# Changes to an antibody Fv against a STAS/SEC14 domain protein

The target was a STAS/SEC14 domain-containing protein from Clostridiaceae.

Target sequence: MLIKDVKGMYEIKVDTTRCISYEKNTGFWTAEDFKRFHNDYVNKVVPSFKGKKWAKCADLTEYKVSTIVDEVNELNTYCEKNGFVAAALIVSSAVVKMQMNRAVKGNGVNPVAFTDLAEADAWLKGQGF

Starting Fv, with each chain numbered sequentially: VH: QVQLLESGAVLARPGTSVKISCKASGFTSKGDISHWVKQRPGQGLEWIGGNFPQDGFSMYDPKFQGRVTITADTSTSTVFMELSSLRSEDTAVYYCARSLLNGFDYWGQGTLVTVSS VL: DIQMTQSPSSLSASVGDRVTITCKASQDIKDHLSWYQQKPEKAPKSLIYYADILADGVPSRFSGSGSGTDYTLTISSLQPEDFATYYCLQNSGVPLTFGGGTKVEIK

In silico complex, binder last:
Amino acid sequence: MLIKDVKGMYEIKVDTTRCISYEKNTGFWTAEDFKRFHNDYVNKVVPSFKGKKWAKCADLTEYKVSTIVDEVNELNTYCEKNGFVAAALIVSSAVVKMQMNRAVKGNGVNPVAFTDLAEADAWLKGQGF
Amino acid sequence: QVQLLESGAVLARPGTSVKISCKASGFTSKGDISHWVKQRPGQGLEWIGGNFPQDGFSMYDPKFQGRVTITADTSTSTVFMELSSLRSEDTAVYYCARSLLNGFDYWGQGTLVTVSS
Amino acid sequence: DIQMTQSPSSLSASVGDRVTITCKASQDIKDHLSWYQQKPEKAPKSLIYYADILADGVPSRFSGSGSGTDYTLTISSLQPEDFATYYCLQNSGVPLTFGGGTKVEIK
């Protein structure tokens, strides 16, 4: 299943064989951009996994970090209650990679950042995906 | 609304050490990096190194490794830079800065260090 | 280490002029580039990050562009308060590196 944002801020490719949601996120997001993303996850992506455990692989190499933290946390909480257990993030800066991998860990999903897609995929395989 | 306040100017002798502080106010962040930047009189900006205050990991430009130590005290929201074995070429303004996955969003006022005979 | 080559090193301009400053990286930095303004005896001030995103409170006459290795800061109509030194910074890799600076002077 392929979901494309009407404004081109994201694409989501759902692989129900591996149980991975692949994201490509682009640009500087507004709250309205995130609301469309949230609705696509709740209404399309999460139901497609049919209660199985699933992971994200997010290409953030063209994503410009924004200030929508509460909205991000809300969706992450929803996904975690609905089978989401692992996230790989692909970034284009070694500095950003270090920063994301040194963030304080909580009880929920703790994403792991990579600068190489092959490393991210290998890590997801090691997580059982 | 974020402010970075650096400690006052320092007069130091060659061969001694100096420790500069940078206190953050109005700011709470996860995963930010605290940076230190050197500017010699009439010259450009030079990155010295950075620190992740949450876990204390430091990284340095190789040109400064071995003489500089960057540390953080999260209980006081303060980051420190200590420069040892001072020489005349260490006479400069030292800026602290903070980044939130972007460029340096916030800068301190600068601390003049003068190393003289 | 990623080398940042900033040009010109200085320029003279009049109020109202369009000013263009460039930074070239020794390798692809994937838009991890920011621009700073510094006035004499003052701390640098953020202008632009991620190559083209204006920092809060920065006038719209400032813009950033470019990709890959080539990046540009543009001031569309120079104002009296814009006479300053400008620096680029890459944060794609460690060590972080500044361009050599561009001094914009009154003609």
């Amino acid at each position: 299943m392929l979901i494309k944002d009407v404004k081109g801020m994201y694409e989501i490719k759902v692989d129900t064989t591996r149980c991975i949601s692949y994201e490509k996120n682009t640009g500087f997001w507004t709250a309205e951009d995130f609301k469309r993303f949230h609705n696509d996850y709740v209404n399309k992506v999460v139901p497609s996994f049919k209660g199985k455990k699933w992971a994200k692989c997010a290409d953030l190499t063209e994503y410009k970090v924004s200030t929508i933290v509460d909205e991000v946390n809300e969706l992450n909480t929803y996904c975690e209650k609905n089978g989401f257990v692992a996230a790989a993030l692909i970034v284009s800066s070694a500095v950003v990679k270090m920063q994301m991998n040194r963030a304080v860990k909580g009880n929920g999903v703790n994403p792991v950042a990579f600068t190489d897609l092959a490393e991210a995929d290998a890590w997801l395989k090691g997580q059982g995906f | 609304q974020v402010q970075l306040l650096e400690s006052g100017a320092v007069l130091a002798r060659p061969g001694t050490s100096v420790k500069i502080s940078c206190k953050a106010s109005g700011f709470t962040s996860k995963g930010d990096i605290s940076h230190w930047v050197k500017q010699r009189p009439g010259q450009g900006l030079e990155w010295i190194g950075g620190n992740f205050p949450q876990d204390g990991f430091s990284m340095y430009d190789p040109k400064f490794q071995g003489r500089v130590t960057i540390t953080a005290d999260t209980s006081t929201s303060t980051v420190f830079m200590e420069l040892s074995s001072l020489r005349s070429e260490d006479t400069a303004v030292y800026y602290c800065a903070r980044s939130l996955l972007n460029g340096f969003d916030y800068w301190g006022q600068g601390t003049l260090v003068t190393v003289s005979s | 280490d990623i080398q940042m080559t900033q040009s010109p090193s200085s320029l003279s301009a009049s109020v109202g002029d369009r000013v263009t400053i460039t930074c070239k990286a020794s390798q692809d930095i994937k838009d991890h580039l920011s621009w700073y303004q510094q006035k004499p005896e003052k701390a640098p001030k953020s202008l632009i990050y991620y190559a083209d995103i204006l920092a809060d409170g920065v006038p719209s006459r400032f813009s950033g562009s470019g990709s890959g290795t080539d990046y540009t800061l543009t001031i569309s109509s120079l104002q009296p308060e814009d006479f300053a030194t400008y620096y680029c910074l890459q944060n794609s890799g460690v060590p972080l590196t500044f361009g050599g600076g561009t001094k914009v002077e009154i003609k």

All structures and binding outcomes here were predictions, with no experiment behind them.

Step 1. The changes were heavy K to R at position 30 and light K to S at position 30. The pair outperformed the starting design in silico and became the reference, the design to build on and compare against. Heavy R30 brushed target V104, where lysine had made no lasting contact, while light S30 gave up most of the packing against target S92. Heavy S99 also lost its backbone hydrogen bond to target Q99, so the contacts did not explain the gain.

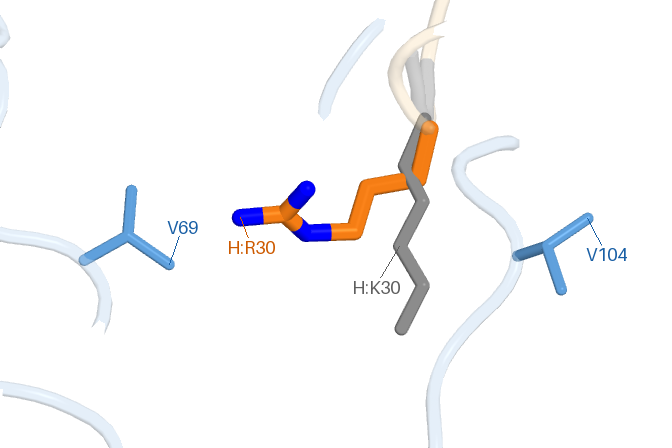
Heavy K to R at position 30, with the old side chain gray, the new one orange, and target V69 and V104 blue. In every panel, a dashed line is a polar contact in that particular model; the discussion ignores those that don't recur across predictions.

Step 2. Heavy I to N at position 33, with heavy Q to D at position 54, was predicted to be harmful, and the reference stood. Heavy D54 added packing on target A103 and a hydrogen bond to the target V104 backbone. However, heavy N33 hardly reached target Q99, against which isoleucine had rested, and heavy L100 lost its backbone bond to that glutamine. Looser contact there may have outweighed the additions.

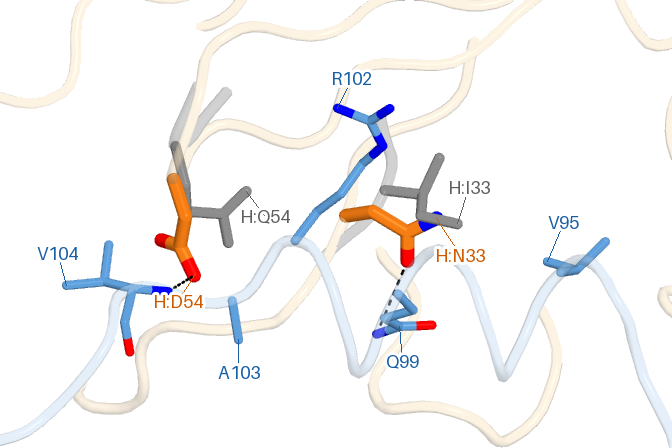
Heavy Q to D at position 54 and I to N at position 33, with target V95, Q99, R102, A103 and V104.

Step 3. Heavy G to L at position 31 came with light H to S at position 32. The predicted effect was negative, and neither was kept. Heavy L31 gained a backbone hydrogen bond to target Q99, but light S32 lost the histidine's hydrogen bond to target S92 and its packing on target S92 and S93. Serine was probably too short to cover this loop.

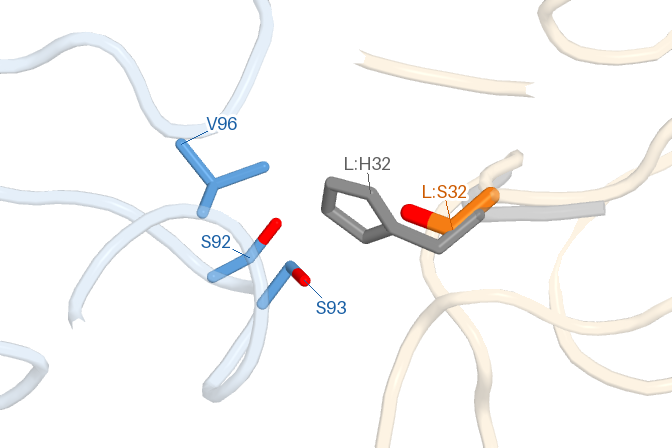
Light H to S at position 32, beside target S92, S93 and V96.

Step 4. Heavy F to Y at position 52 and heavy L to F at position 101 together underperformed in silico and were dropped. Heavy F101 added packing on target M100 and a backbone bond to target Q99. Heavy Y52 bonded to the backbone of target R102, A103 and V104 but no longer lay against target M98 and Q99. Its hydroxyl may have drawn the ring away from useful packing, though neither change was tested alone.

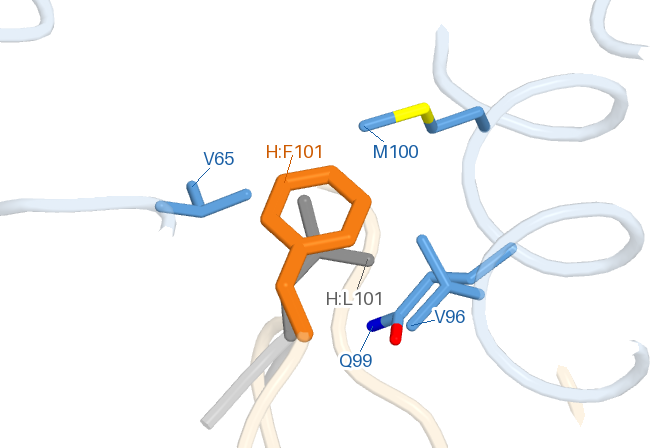
Heavy L to F at position 101, among target V65, V96, Q99 and M100.

Step 5. Heavy F to I at position 57, with light Y to M at position 50, was predicted to be harmless but no help, so the reference stayed. Heavy I57 largely lost the packing on target R102. Light M50 kept its packing and backbone bond at target K64 but let go of target V65. Heavy R30 gained packing on target A103, perhaps offsetting these losses.

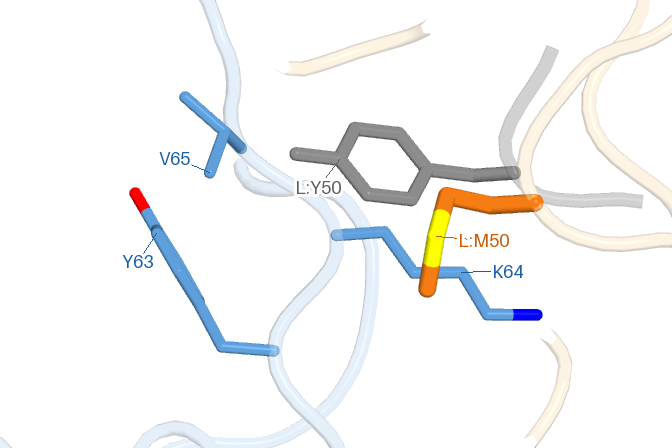
Light Y to M at position 50, with target Y63, K64 and V65.

Step 6. Next came heavy R to Y at position 30 and light V to L at position 94. The predicted effect was neutral, and they were not retained. Heavy Y30 lost the arginine's glancing contact with target V104. Light L94 packed against target V95 and M98, which valine had only grazed, but the extra hydrophobic contact brought the pair no net gain.

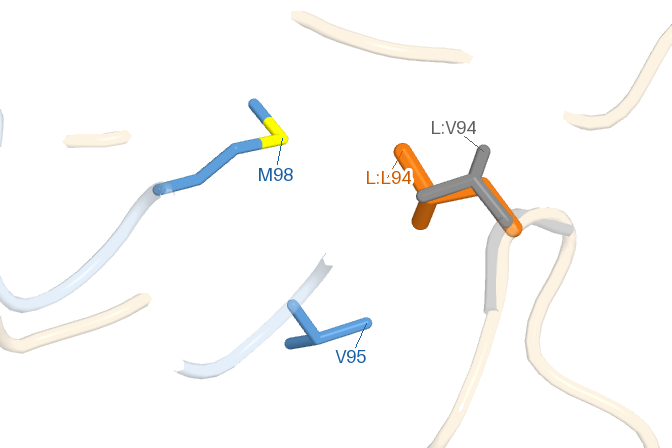
Light V to L at position 94, near target V95 and M98.

Step 7. Light Y to F at position 50 and light V to Y at position 94 were together expected neither to help nor to hurt, leaving the reference unchanged. Light F50 preserved the contacts with target K64 and V65, suggesting that the hydroxyl was dispensable in this design. Light Y94 covered target V95 and M98 as leucine had, again without evident benefit.

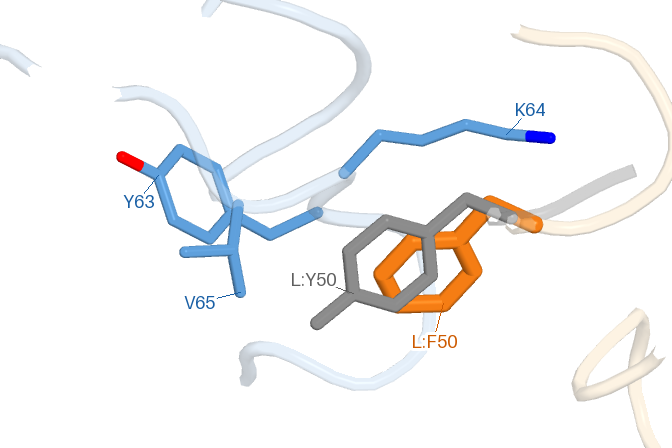
Light Y to F at position 50, alongside target Y63, K64 and V65.

Step 8. Heavy R to K at position 30, with light S to T at position 92, roughly matched the reference in silico and was set aside. Light T92 kept the backbone bonds to target S93 and A94 and added one to target V95, while heavy L100 lost its bond to target Q99. Heavy K30 made no stable contact, so arginine did not appear essential there.

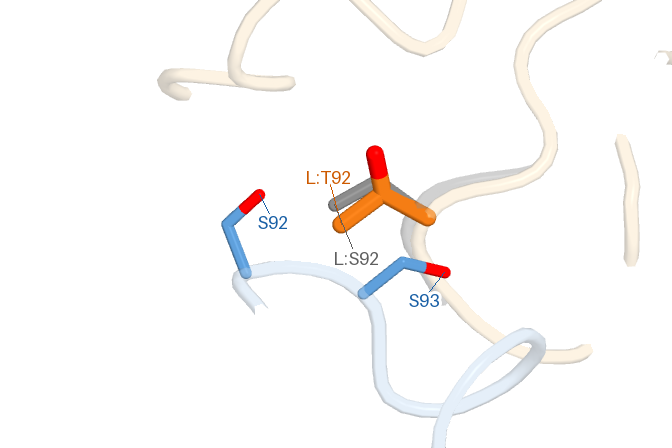
Light S to T at position 92, next to target S92 and S93.

Step 9. Heavy S to V at position 34 was paired with heavy L to Y at position 101. This was expected to help and became the new reference. Heavy Y101 kept leucine's packing on target V65 and Q99, reached target M100, and made a backbone bond to target Q99 as heavy L100 lost its own. Light Y50 gained a hydrogen bond to the target V65 backbone. The larger ring plausibly filled the space between loop and helix, but phenylalanine had made similar contacts in the unsuccessful step 4. Heavy V34, though without lasting target contact, could have contributed indirectly.

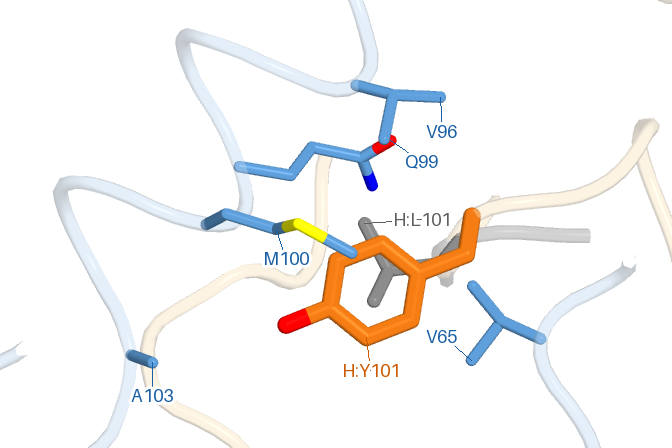
Heavy L to Y at position 101, among target V65, V96, Q99, M100 and A103.

Step 10. For light H to L at position 32 with light N to L at position 91, the predicted effect was negative, and both were discarded. Light L32 lay against target V96 instead of target S92 and S93. Hydrogen bonds from light positions 32, 91 and 92 to target S92, S93 and A94, respectively, all disappeared. Leucine side chains cannot form hydrogen bonds and probably suited this serine-rich patch poorly.

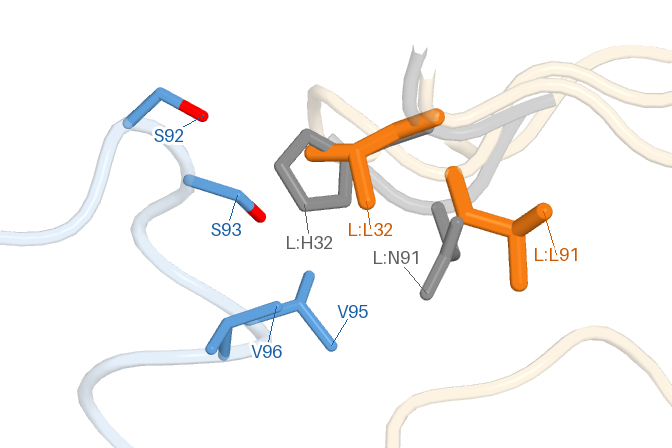
Light H to L at position 32 and N to L at position 91, with target S92, S93, V95 and V96.

Step 11. Heavy F to E at position 57 and heavy N to Q at position 102 were jointly predicted to be helpful, and both entered the reference. Heavy E57 replaced packing on target R102 with a salt bridge, joining heavy D55 at that positive charge. Heavy Q102, one methylene longer than asparagine, formed a hydrogen bond to the target V65 backbone where there had been no stable contact. Either interaction could have supplied the gain.

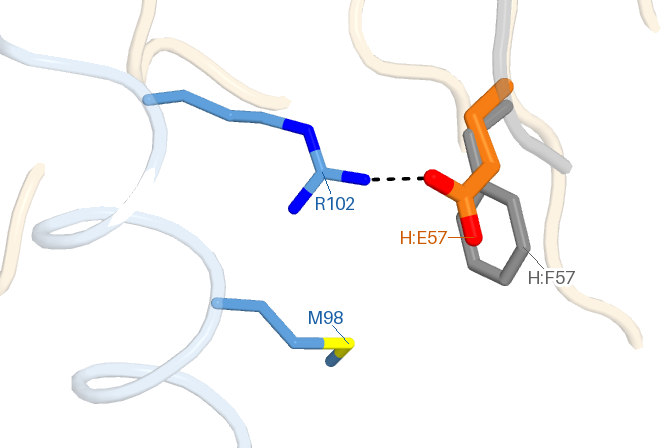
Heavy F to E at position 57, beside target M98 and R102.

Step 12. Heavy Y to R at position 101, with light S to R at position 92, underperformed by a wide margin in silico and was rejected. Heavy R101 still touched target V65 but lost tyrosine's contacts with target Q99 and M100. Heavy Q102 and light Y50 both lost their bonds to the target V65 backbone, although light R92 added one to the target S92 backbone. A flexible, charged side chain was probably a poor substitute for the ring in this partly hydrophobic site.

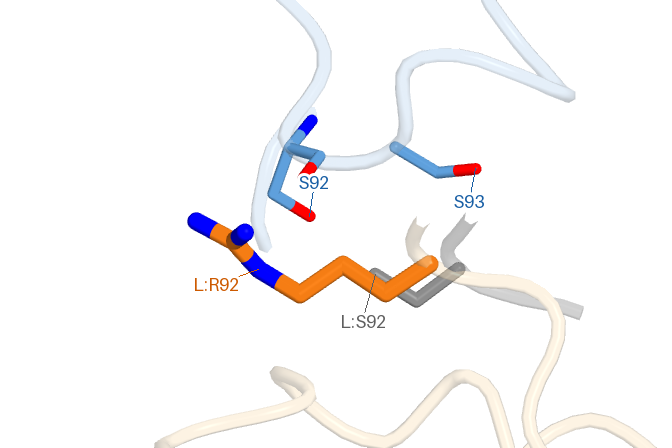
Light S to R at position 92, with target S92 and S93.

Step 13. Heavy Q to Y at position 102 and light S to Y at position 92 were expected to hurt as a pair, so the reference held. Heavy Y102 kept the bond to target V65 and packed against it, while light Y50 lost that packing. Light Y92 settled on target S92 and S93, while light H32 lost its hold on target S92. The new rings may have crowded out their neighbors.

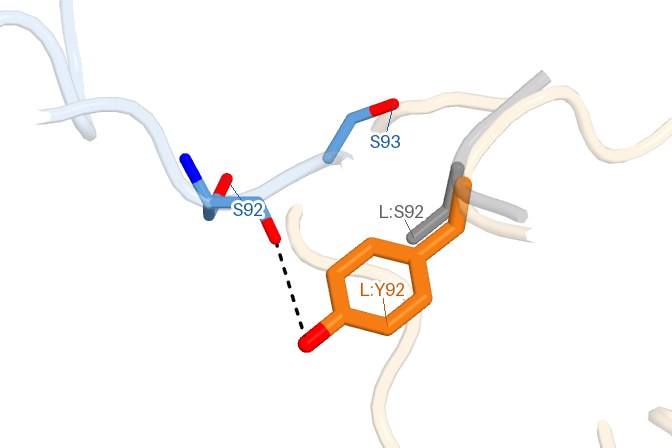
Light S to Y at position 92, near target S92 and S93.

Step 14. Heavy E to H at position 57 accompanied light S to G at position 92. They were predicted to be harmless, without improving on the reference, and were not adopted. Heavy H57 traded the salt bridge for packing on target R102, suggesting that this second bridge was optional. Light G92 lost the bond to target S93 but kept the one to target A94, which used only backbone atoms.

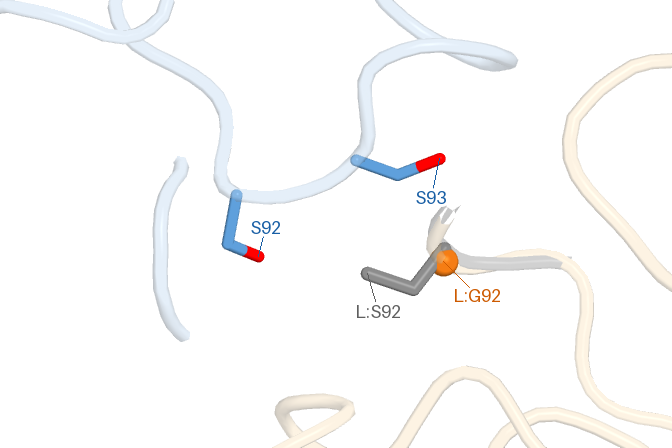
Light S to G at position 92, alongside target S92 and S93.

Step 15. With heavy S to A at position 99 and heavy Y to L at position 101, the predicted effect was strongly negative, and neither was carried forward. Heavy L101 still packed against target V65, Q99 and M100, yet both changed positions lost their backbone hydrogen bonds to target Q99. Serine and tyrosine may have held the heavy CDR3 loop in a shape that allowed those bonds.

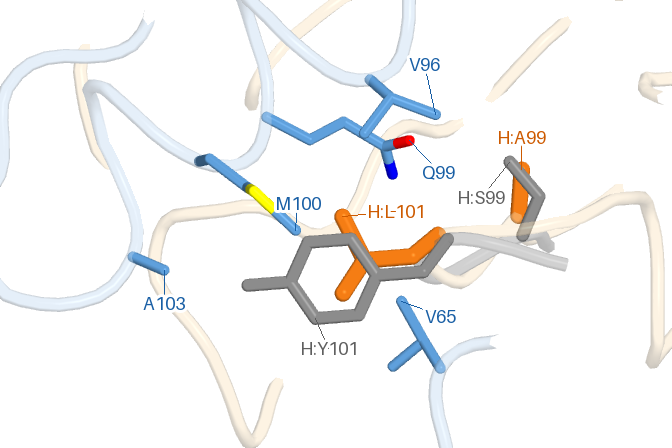
Heavy Y to L at position 101 and S to A at position 99, with target V65, V96, Q99, M100 and A103.

Step 16. Heavy L to F at position 100, with light N to R at position 91, was predicted to be harmful, and the reference remained. Both new residues gained hydrogen bonds to target Q99, heavy F100 through its backbone. Meanwhile, heavy Y101 lost its bond to that glutamine and light S92 lost its bond to target S93. The bulkier residues seemed to disturb more than they added.

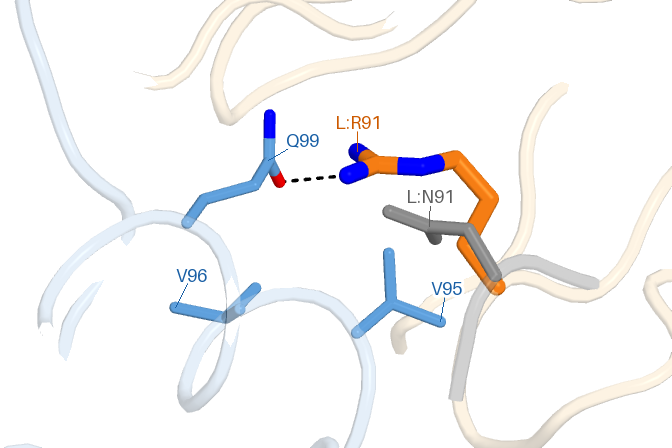
Light N to R at position 91, beside target V95, V96 and Q99.

The best design was the reference from step 11, which far outperformed the start in silico and had a confidently predicted interface. It carried heavy R30, V34, E57, Y101 and Q102, together with light S30.

Final sequence: VH: QVQLLESGAVLARPGTSVKISCKASGFTSRGDIVHWVKQRPGQGLEWIGGNFPQDGESMYDPKFQGRVTITADTSTSTVFMELSSLRSEDTAVYYCARSLYQGFDYWGQGTLVTVSS VL: DIQMTQSPSSLSASVGDRVTITCKASQDISDHLSWYQQKPEKAPKSLIYYADILADGVPSRFSGSGSGTDYTLTISSLQPEDFATYYCLQNSGVPLTFGGGTKVEIK

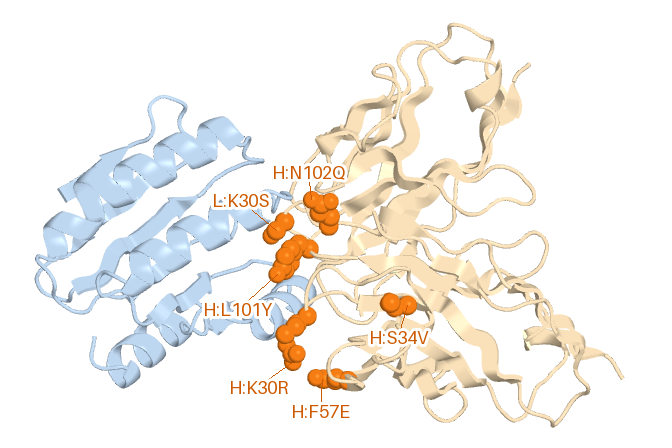
The whole final complex, with the target pale blue, the binder pale orange and side chains that differ from the start as orange spheres.

The predictions favored a binder that held the target helix around Q99 and the two loops beside it. At the center, they preferred tyrosine at heavy 101, spanning target V65, Q99 and M100, with backbone bonds from heavy S99 and Y101 to target Q99. Hydrophobic heavy I33 and F52 packed along the helix. Acidic heavy D55 and E57 met target R102, although histidine was tolerated at heavy 57.

On one loop, heavy Q102 and light Y50 offered hydrogen bonds to the target V65 backbone, while acidic light D31 and D52 paired with target K64. On the other side, polar light H32 and N91 and a small residue at light 92 suited target S92 through A94.

The predictions disfavored designs with leucines facing those target serines, arginine or tyrosine at light 92, or new contacts bought at the cost of established ones. The two largest setbacks both replaced heavy Y101. Because every step made two changes, these preferences for individual positions remained inferences.